# Side-chain swaps in a minibinder against a Zixibacteria nucleotidyltransferase domain

A phenylalanine on a β-strand is the landmark of this site, with aspartates close by and helices and loops supplying a mix of charged and greasy side chains. The target is a nucleotidyltransferase domain-containing protein from a candidate division Zixibacteria bacterium, possibly just one domain of it, and the binder is a helical 72-residue miniprotein.

Target: MKTKGQNPKLLDEIVRCIAEAVHPERIILFGSRVRDKSRPDSDYDLVVVYDGPYSKRELDLKIRRLFRPPEFSLDLFILSSTEMERFKHVANTLEREVSENGIVLYG

Starting binder: MSVIDELAEIMGKYPVPKDDKSRRRLARARVLGSEGDKDMEMEAAKILMDLYKDVSEEAYERLKSIYERVAQ

A model of the two together, with the target as the first chain:
């Protein structure tokens, strides 16, 4: 797998750590790093598709604790499979952007 | 019609700024609006009101009406 990110080894490690810790359905890269116009200091924009028992807030905190202190900026959105299917056809939503332009890194 | 269905309809009908900051705020509002929590629904509507206040008076007024209804 070749990514457009500034640090491909870091992205692979981020993805592996999240997958092992919370067992999501998918992890999807979106945003500027997908568009191949990312700046060196751009955030990693990740969608984690998760259908488990933790709330989105609990899961967000659990994931961010994996990377403390952070060596990178992580912009994280946690979505359910149901939300992905429901909103992927609605203009201006993250679900549509991710469905149309995202790169699946896990799942 | 649920709050998130109304918010999604507005997001689909009215244009928004395309900059990264605005896109992230839209994403946050969509997620918050689907939580079924009154405070989160109010926050979602408020975020969208801020985004639309200089873009569409019609969208802004619809969002304000939703906010006020949820706050009751």
């Amino acid at each position: 797998m070749k990514t457009k990110g500034q640090n491909p080894k870091l992205l692979d490690e981020i993805v592996r750590c999240i997958a092992e810790a919370v067992h999501p359905e998918r992890i999807i890269l979106f945003g500027s790093r997908v568009r191949d116009k990312s700046r060196p200091d751009s955030d990693y924009d990740l969608v984690v598709v998760y259908d488990g028992p933790y709330s989105k807030r609990e899961l967000d905190l659990k994931i961010r604790r994996l990377f403390r202190p952070p060596e990178f900026s992580l912009d994280l959105f946690i979505l359910s499979s149901t939300e992905m299917e429901r909103f992927k056809h609605v203009a201006n939503t993250l679900e549509r952007e991710v469905s149309e332009n995202g790169i699946v890194l896990y799942g | 019609m649920s709050v998130i269905d109304e918010l999604a309809e507005i997001m689909g009908k009215y244009p928004v700024p395309k900059d990264d900051k605005s896109r992230r705020r839209l994403a946050r509002a969509r997620v918050l609006g689907s939580e079924g929590d009154k405070d989160m629904e109010m926050e979602a509507a408020k975020i969208l009101m801020d985004l639309y206040k200089d873009v569409s008076e019609e969208a802004y007024e619809r969002l304000k009406s939703i906010y006020e209804r949820v706050a009751q």

All structures and changes in binding here come from computation, with nothing measured. Every swap is in the binder, and each mutant is compared with the baseline, the best design up to that point.

## Asp5→Lys/Arg24→Gln/Ala27→Pro

These swaps are predicted to impair binding severely, and no reliable complex emerges. In the baseline, Asp5 in helix 1 pairs with the target's Arg86. In helix 2, Arg24 pairs with target Asp43, Asp45 and Asp75, and Ala27 rests on target Phe77 and Leu94. Reversing one charge, removing another and putting proline in a helix could each hurt.

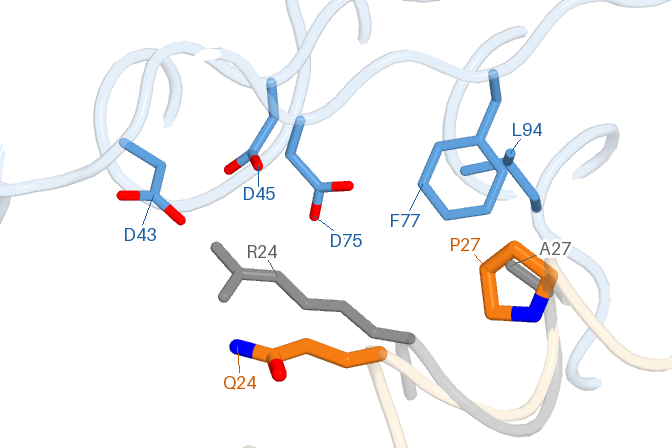
Arg24→Gln/Ala27→Pro laid onto the baseline pose, with old side chains gray, new ones orange and target Asp43, Asp45, Asp75, Phe77 and Leu94 blue. The close-ups each come from a single predicted structure, whose polar contacts are dashed; the discussion ignores those that don't recur across predictions.

## Arg23→Tyr/Leu26→Lys/Val31→Gln

Predicted binding falls sharply, again without a trustworthy pose. Arg23 had a salt bridge to target Glu97, Leu26 grazed target Asn92, and Val31 lay against target Lys56. Losing the bridge or placing longer polar side chains along helix 2 may be responsible.

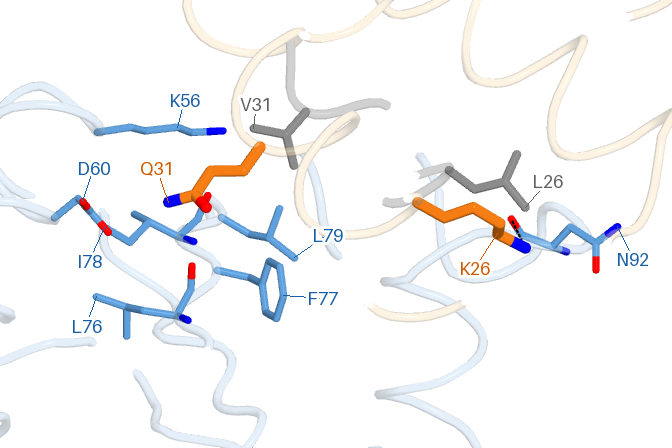
Val31→Gln/Leu26→Lys near target Lys56, Phe77 and Asn92.

## Lys18→Ser/Arg23→Glu/Glu35→Gln

This combination is also predicted to impair binding greatly, leaving the pose uncertain. Loop residue Lys18 only brushed target Asn92, so the likelier costs are electrostatic. Glu23 puts an acid where arginine paired with target Glu97, and Gln35 lacks the charge that paired with target Lys56.

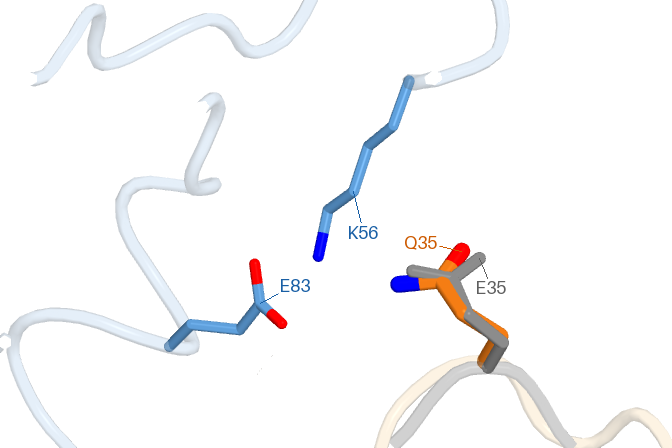
Glu35→Gln laid onto the baseline pose, with target Lys56 and Glu83.

## Ala27→Trp/Glu35→Asp

The pair is predicted to improve binding greatly and becomes the baseline. Alanine reached only target Phe77 and Leu94, whereas Trp27 also covers Thr93 and Glu97 and hydrogen-bonds to the backbone of Asn92. Binder Arg28 now engages target Asp75 and the Leu76 backbone. The shorter Asp35 gives up the Lys56 salt bridge. The indole, a broad ring with its own hydrogen-bond donor, is the likely source of the gain, though it is not tested alone.

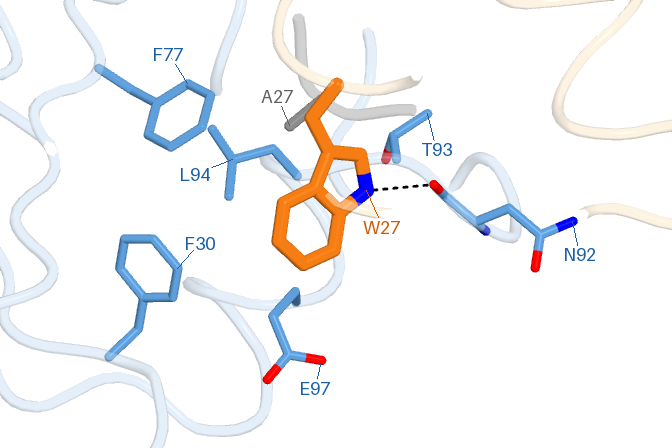
Ala27→Trp among target Phe30, Phe77, Asn92, Thr93, Leu94 and Glu97.

## Met11→Leu/Lys18→Met/Glu68→Lys

The model predicts improved binding, and all three swaps carry forward. Met18 settles against target Asn92, where lysine had no lasting contact, perhaps because an uncharged chain lies more easily on that loop. Leu11 only skims the loop, whereas Met11 touched target Thr93 and made a backbone hydrogen bond to Asn92. Position 68, in helix 4, has no steady target contact either way.

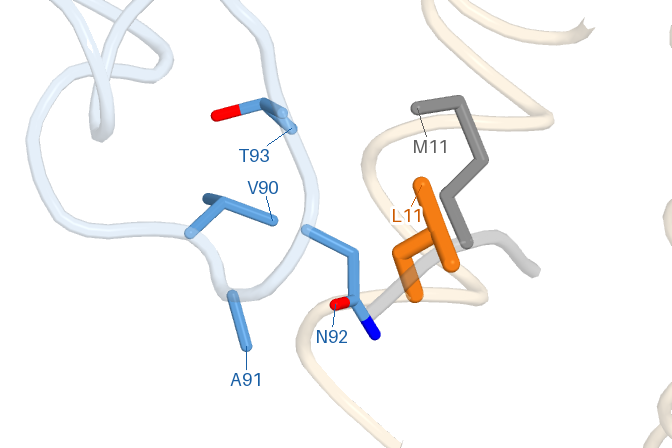
Met11→Leu beside the target loop from Val90 to Thr93.

## Arg23→Pro/Asp35→Thr

A steep drop in binding is predicted, with no dependable pose. In this baseline, Arg23 leans on target Asn92, and Asp35 hydrogen-bonds to the backbone of target Lys56 and Arg57. Proline may distort helix 2, and neutral, branched threonine may be a poor substitute for the carboxylate.

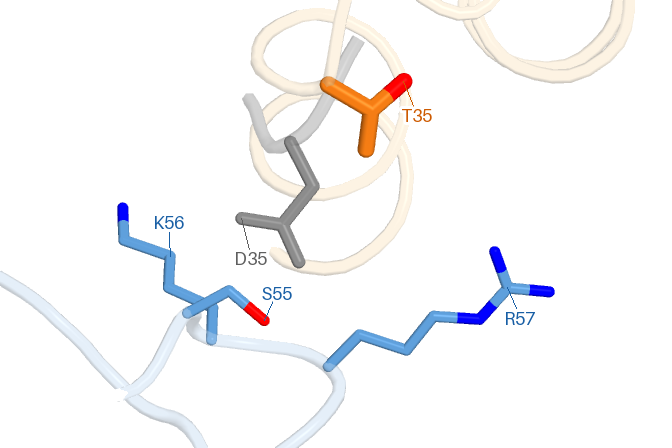
Asp35→Thr with target Ser55, Lys56 and Arg57.

## Asp5→Glu/Met18→Lys/Leu26→Gln

Together these are predicted to impair binding. Glu5 keeps the contacts with target Arg86 and Phe87, and Gln26 adds a hydrogen bond to the target's Asn92 backbone. Restoring Lys18, however, removes the methionine's packing on Asn92, which may outweigh the new bond.

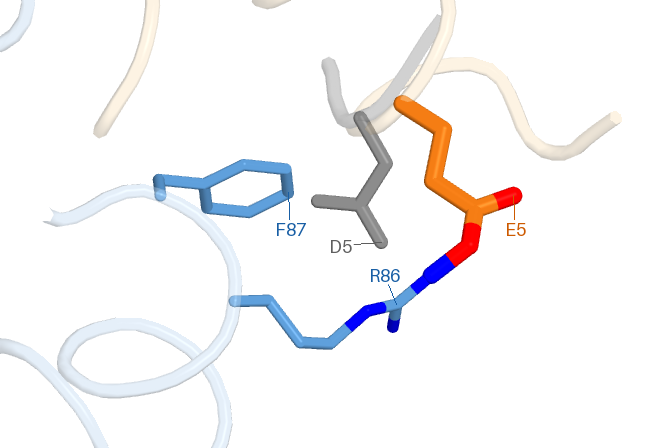
Asp5→Glu next to target Arg86 and Phe87.

## Glu9→Phe/Met18→Ala

Binding is expected to weaken with this pair. Glu9 sat at the fringe of target Arg86 and Phe87, and the new ring finds no stable partner. Ala18 loses touch with target Asn92, again suggesting that methionine is useful there.

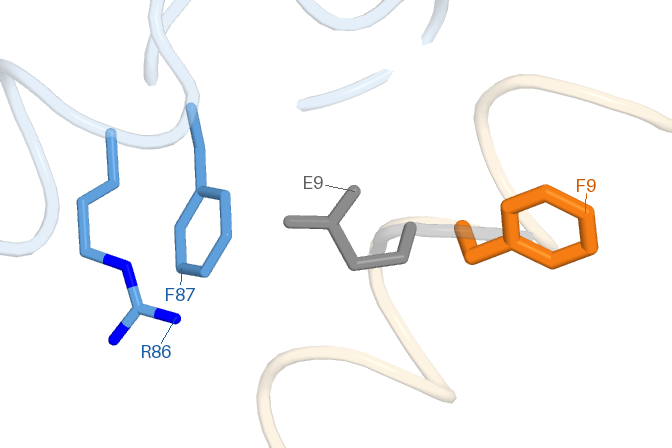
Glu9→Phe near target Arg86 and Phe87.

## Met18→Ile/Arg24→Lys/Trp27→Tyr

Conservative as they look, these swaps are predicted to impair binding heavily. Ile18 still meets target Asn92, and Lys24 still pairs with target Asp45 and Asp75. But the pose shifts, and Tyr27 trades the target's Asn92, Thr93 and Glu97 for Ile78 and Leu79. A phenol apparently cannot hold the indole's place, though the other swaps may contribute.

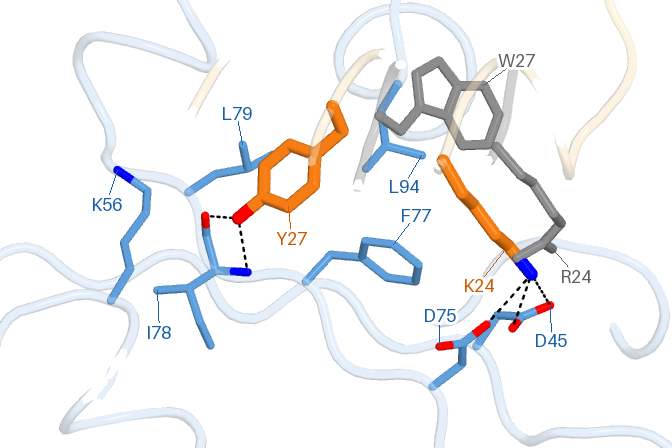
Trp27→Tyr/Arg24→Lys with target Asp45, Asp75, Phe77, Ile78, Leu79 and Leu94.

## Trp27→Phe/Arg28→Leu/Arg30→His

Here too the predicted loss of binding is large. Phe27 has no donor for the target's Asn92 backbone and slips off Phe77. Leu28 cannot make arginine's bonds to target Asp75 and Leu76, while His30 turns a salt bridge with target Glu95 into a hydrogen bond. The losses at 27 and 28, both around Phe77, probably matter most.

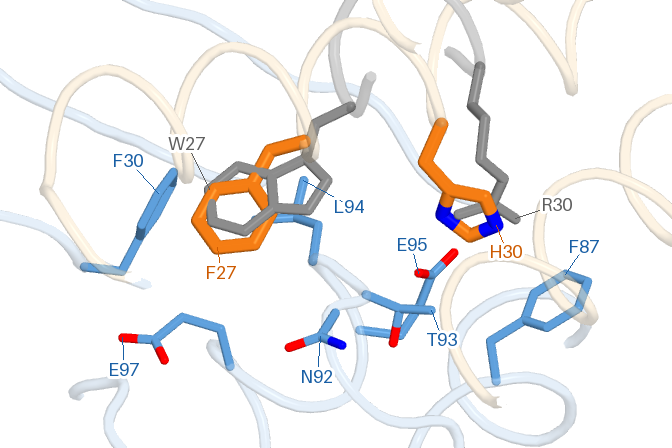
Trp27→Phe/Arg30→His with target Phe30, Phe87, Asn92, Leu94 and Glu95.

## Gly12→Ser/Arg28→Tyr

This mutant is predicted to impair binding. Ser12, like glycine, hardly reaches target Val90. Tyr28 stays on target Phe77 and hydrogen-bonds to Asp75, but the salt bridge and the bond to the Leu76 backbone disappear. That suggests arginine's charged, multi-donor tip is worth more than a ring here.

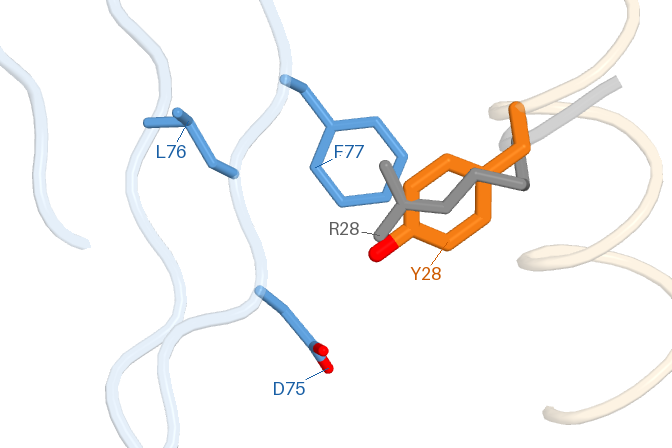
Arg28→Tyr against target Asp75, Leu76 and Phe77.

## Arg30→Ile/Val31→Ala

These two are predicted to improve binding, giving a new baseline. Ile30 drops the salt bridge to target Glu95 and has no steady contact. Ala31 gives up valine's packing on target Phe77 but makes a backbone hydrogen bond to Lys56. Binder Leu32 and Ser34 now rest on target Arg57 and Glu83, respectively, so the smaller side chains may let this end of helix 2 sit closer.

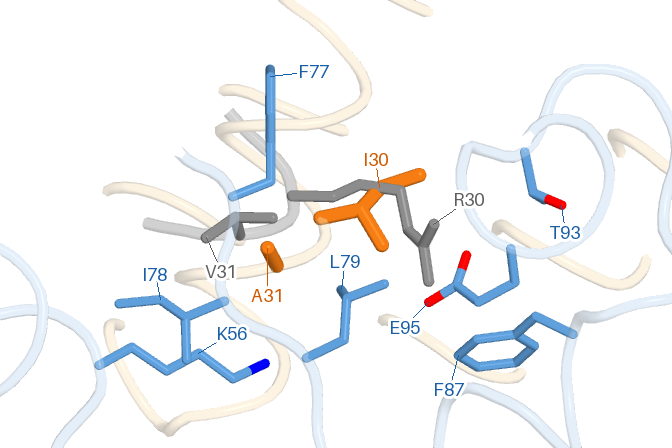
Val31→Ala/Arg30→Ile with target Lys56, Phe77, Phe87 and Glu95.

## Gly12→Lys/Ala31→Leu/Asp37→Glu

The prediction is that these badly impair binding. Lys12 reaches target Val90, and Glu37 preserves the loop's salt bridge to target Arg57. Leu31 presses on target Lys56 and Phe77, but alanine's backbone hydrogen bond goes, as do the contacts of binder Leu32 and Ser34. Bulk at 31 plausibly props the helix away.

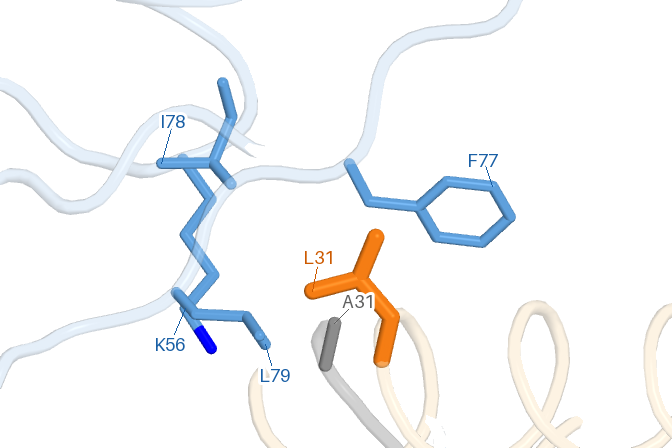
Ala31→Leu beside target Lys56, Phe77, Ile78 and Leu79.

## Arg24→Asn/Asp37→Ser

Modelled binding is far weaker after these swaps. Asn24 loses the salt bridges to target Asp45 and Asp75, and Ser37 loses the one to target Arg57. Short neutral side chains seem unable to serve these charged patches, although the two costs cannot be separated.

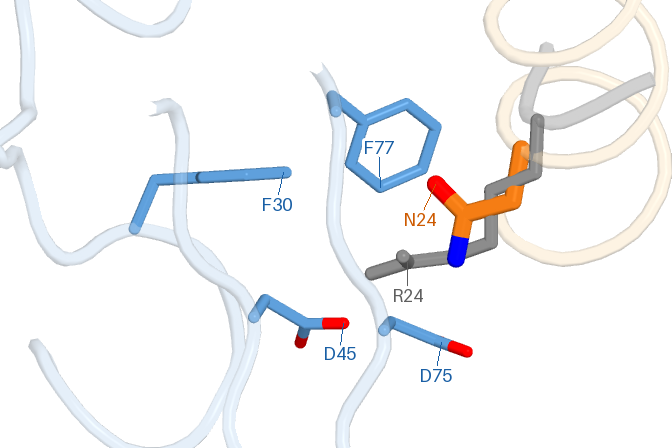
Arg24→Asn facing target Phe30, Asp45, Asp75 and Phe77.

## Leu11→Tyr/Leu32→His

This pair is predicted to impair binding strongly. Tyr11 packs against target Asn92 and Thr93, and His32 touches target Lys56 as well as Arg57. Binder Ile4 and Ser34 lose their partners, but the contacts do not really explain so large a drop.

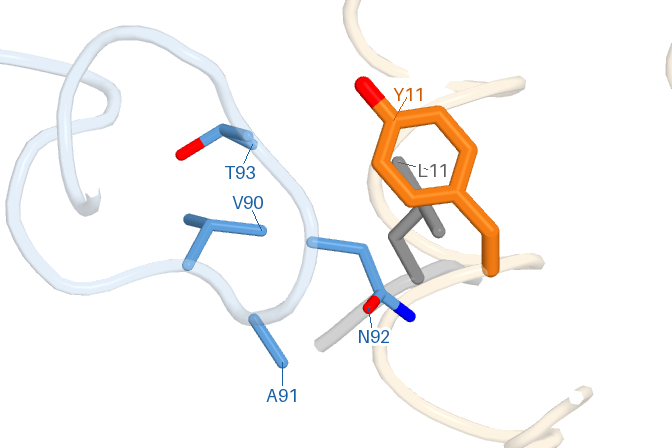
Leu11→Tyr alongside target Val90, Ala91, Asn92 and Thr93.

## Leu11→Trp/Trp27→Thr

Moving the tryptophan this way is predicted to impair binding. Thr27 touches target Phe77, Leu79 and Leu94 but loses Thr93, Glu97 and the Asn92 hydrogen bond. Trp11 spreads over target Phe87, Val90 and Thr93, which may compensate in part.

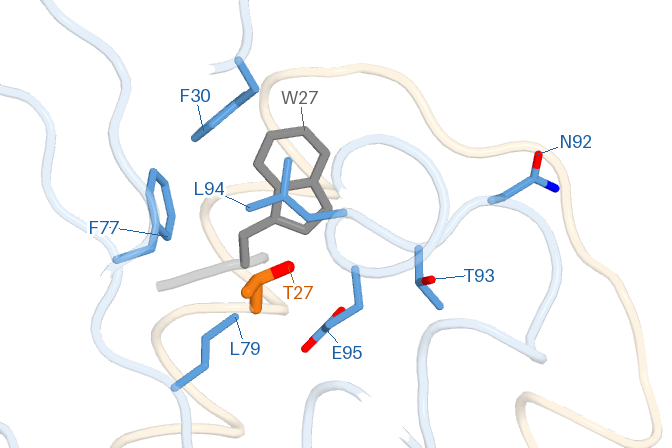
Trp27→Thr with target Phe77, Leu79, Asn92, Thr93 and Leu94.

## Arg24→Ser/Trp27→Phe/Leu32→Gln

Predicted binding suffers greatly. Ser24 forfeits both aspartate salt bridges, Phe27 keeps much of the packing but not the bond to target Asn92, and Gln32 only grazes target Arg57. Three separate holds along helix 2 loosen at once, so none can be singled out.

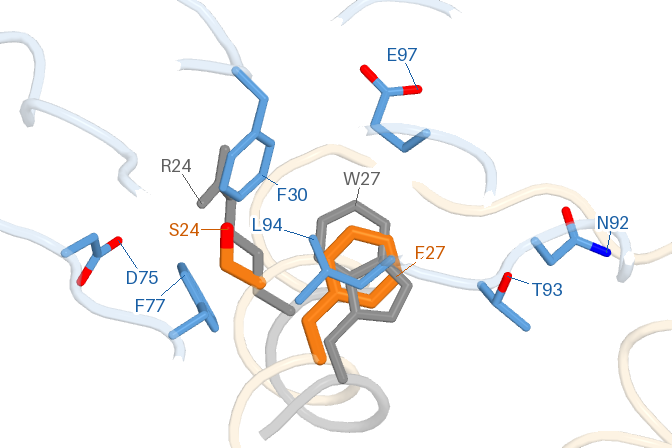
Trp27→Phe/Arg24→Ser with target Phe30, Asp75, Phe77, Asn92 and Leu94.

## Ile4→Val/Met40→Gln

These swaps are predicted to impair binding. Val4, one carbon shorter than isoleucine, no longer holds target Phe87, which is the likelier cost. In helix 3, Met40 scarcely touched target Arg57, and Gln40 has no steady contact.

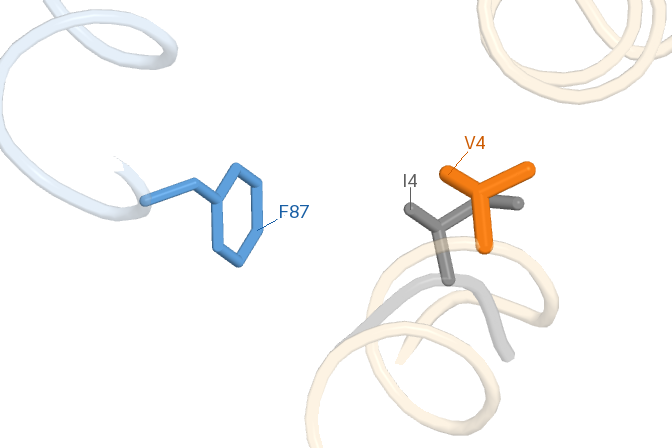
Ile4→Val near target Phe87.

## Ala8→Asn/Leu32→Thr

A large impairment of binding is predicted. Asn8 puts a polar amide against target Phe87 and Thr93, and Thr32 leaves target Arg57. Binder Trp27 also loses Phe77, and Arg28 its backbone hydrogen bond, suggesting that the disturbance reaches the center of the interface.

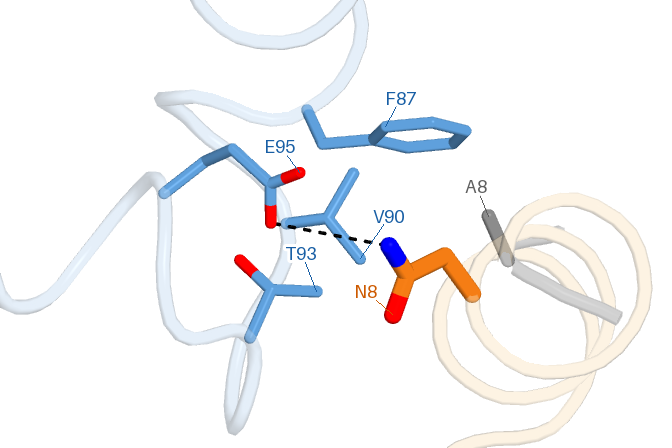
Ala8→Asn with target Phe87, Val90, Thr93 and Glu95.

## The resulting design

The best design carries Met11→Leu/Lys18→Met/Ala27→Trp/Arg30→Ile/Val31→Ala/Glu35→Asp/Glu68→Lys. It is predicted to bind far better than the start, with a confidently modelled interface.

Final binder: MSVIDELAEILGKYPVPMDDKSRRRLWRAIALGSDGDKDMEMEAAKILMDLYKDVSEEAYERLKSIYKRVAQ

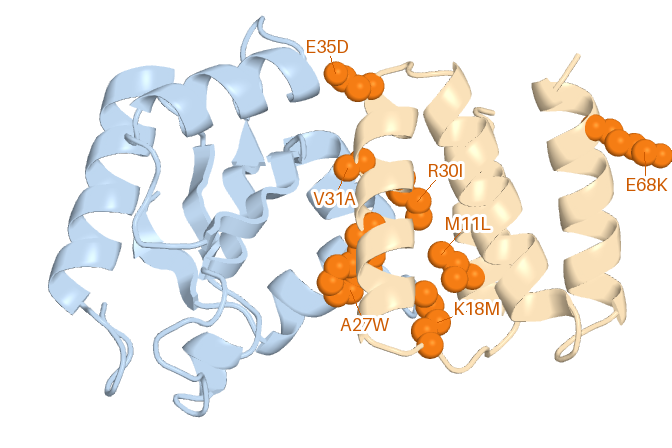
The final complex, with the target pale blue, the binder pale orange and side chains that differ from the start as orange spheres.

## What this target wants

Every mutant combines swaps, so these preferences are inferences. The predictions favor tryptophan at binder position 27, spanning target Phe77 and Leu94 while bonding to the Asn92 backbone. Beside it they favor arginines at 24 and 28, facing the target's Asp45 and Asp75.

Farther along the binder, they favor a small alanine at 31, leucine at 32 against target Arg57, and aspartates at 35 and 37 for the Lys56 and Arg57 patch. Position 30 can do without its salt bridge. Elsewhere, binder Ile4 and Ala8 cover target Phe87, Asp5 pairs with target Arg86, and Met18 lies on target Asn92.

The predictions argue against proline in helix 2, bulk at 31, polar residues at 32, and replacing Arg24, Trp27 or Arg28, even with a close chemical relative at 24 or 27.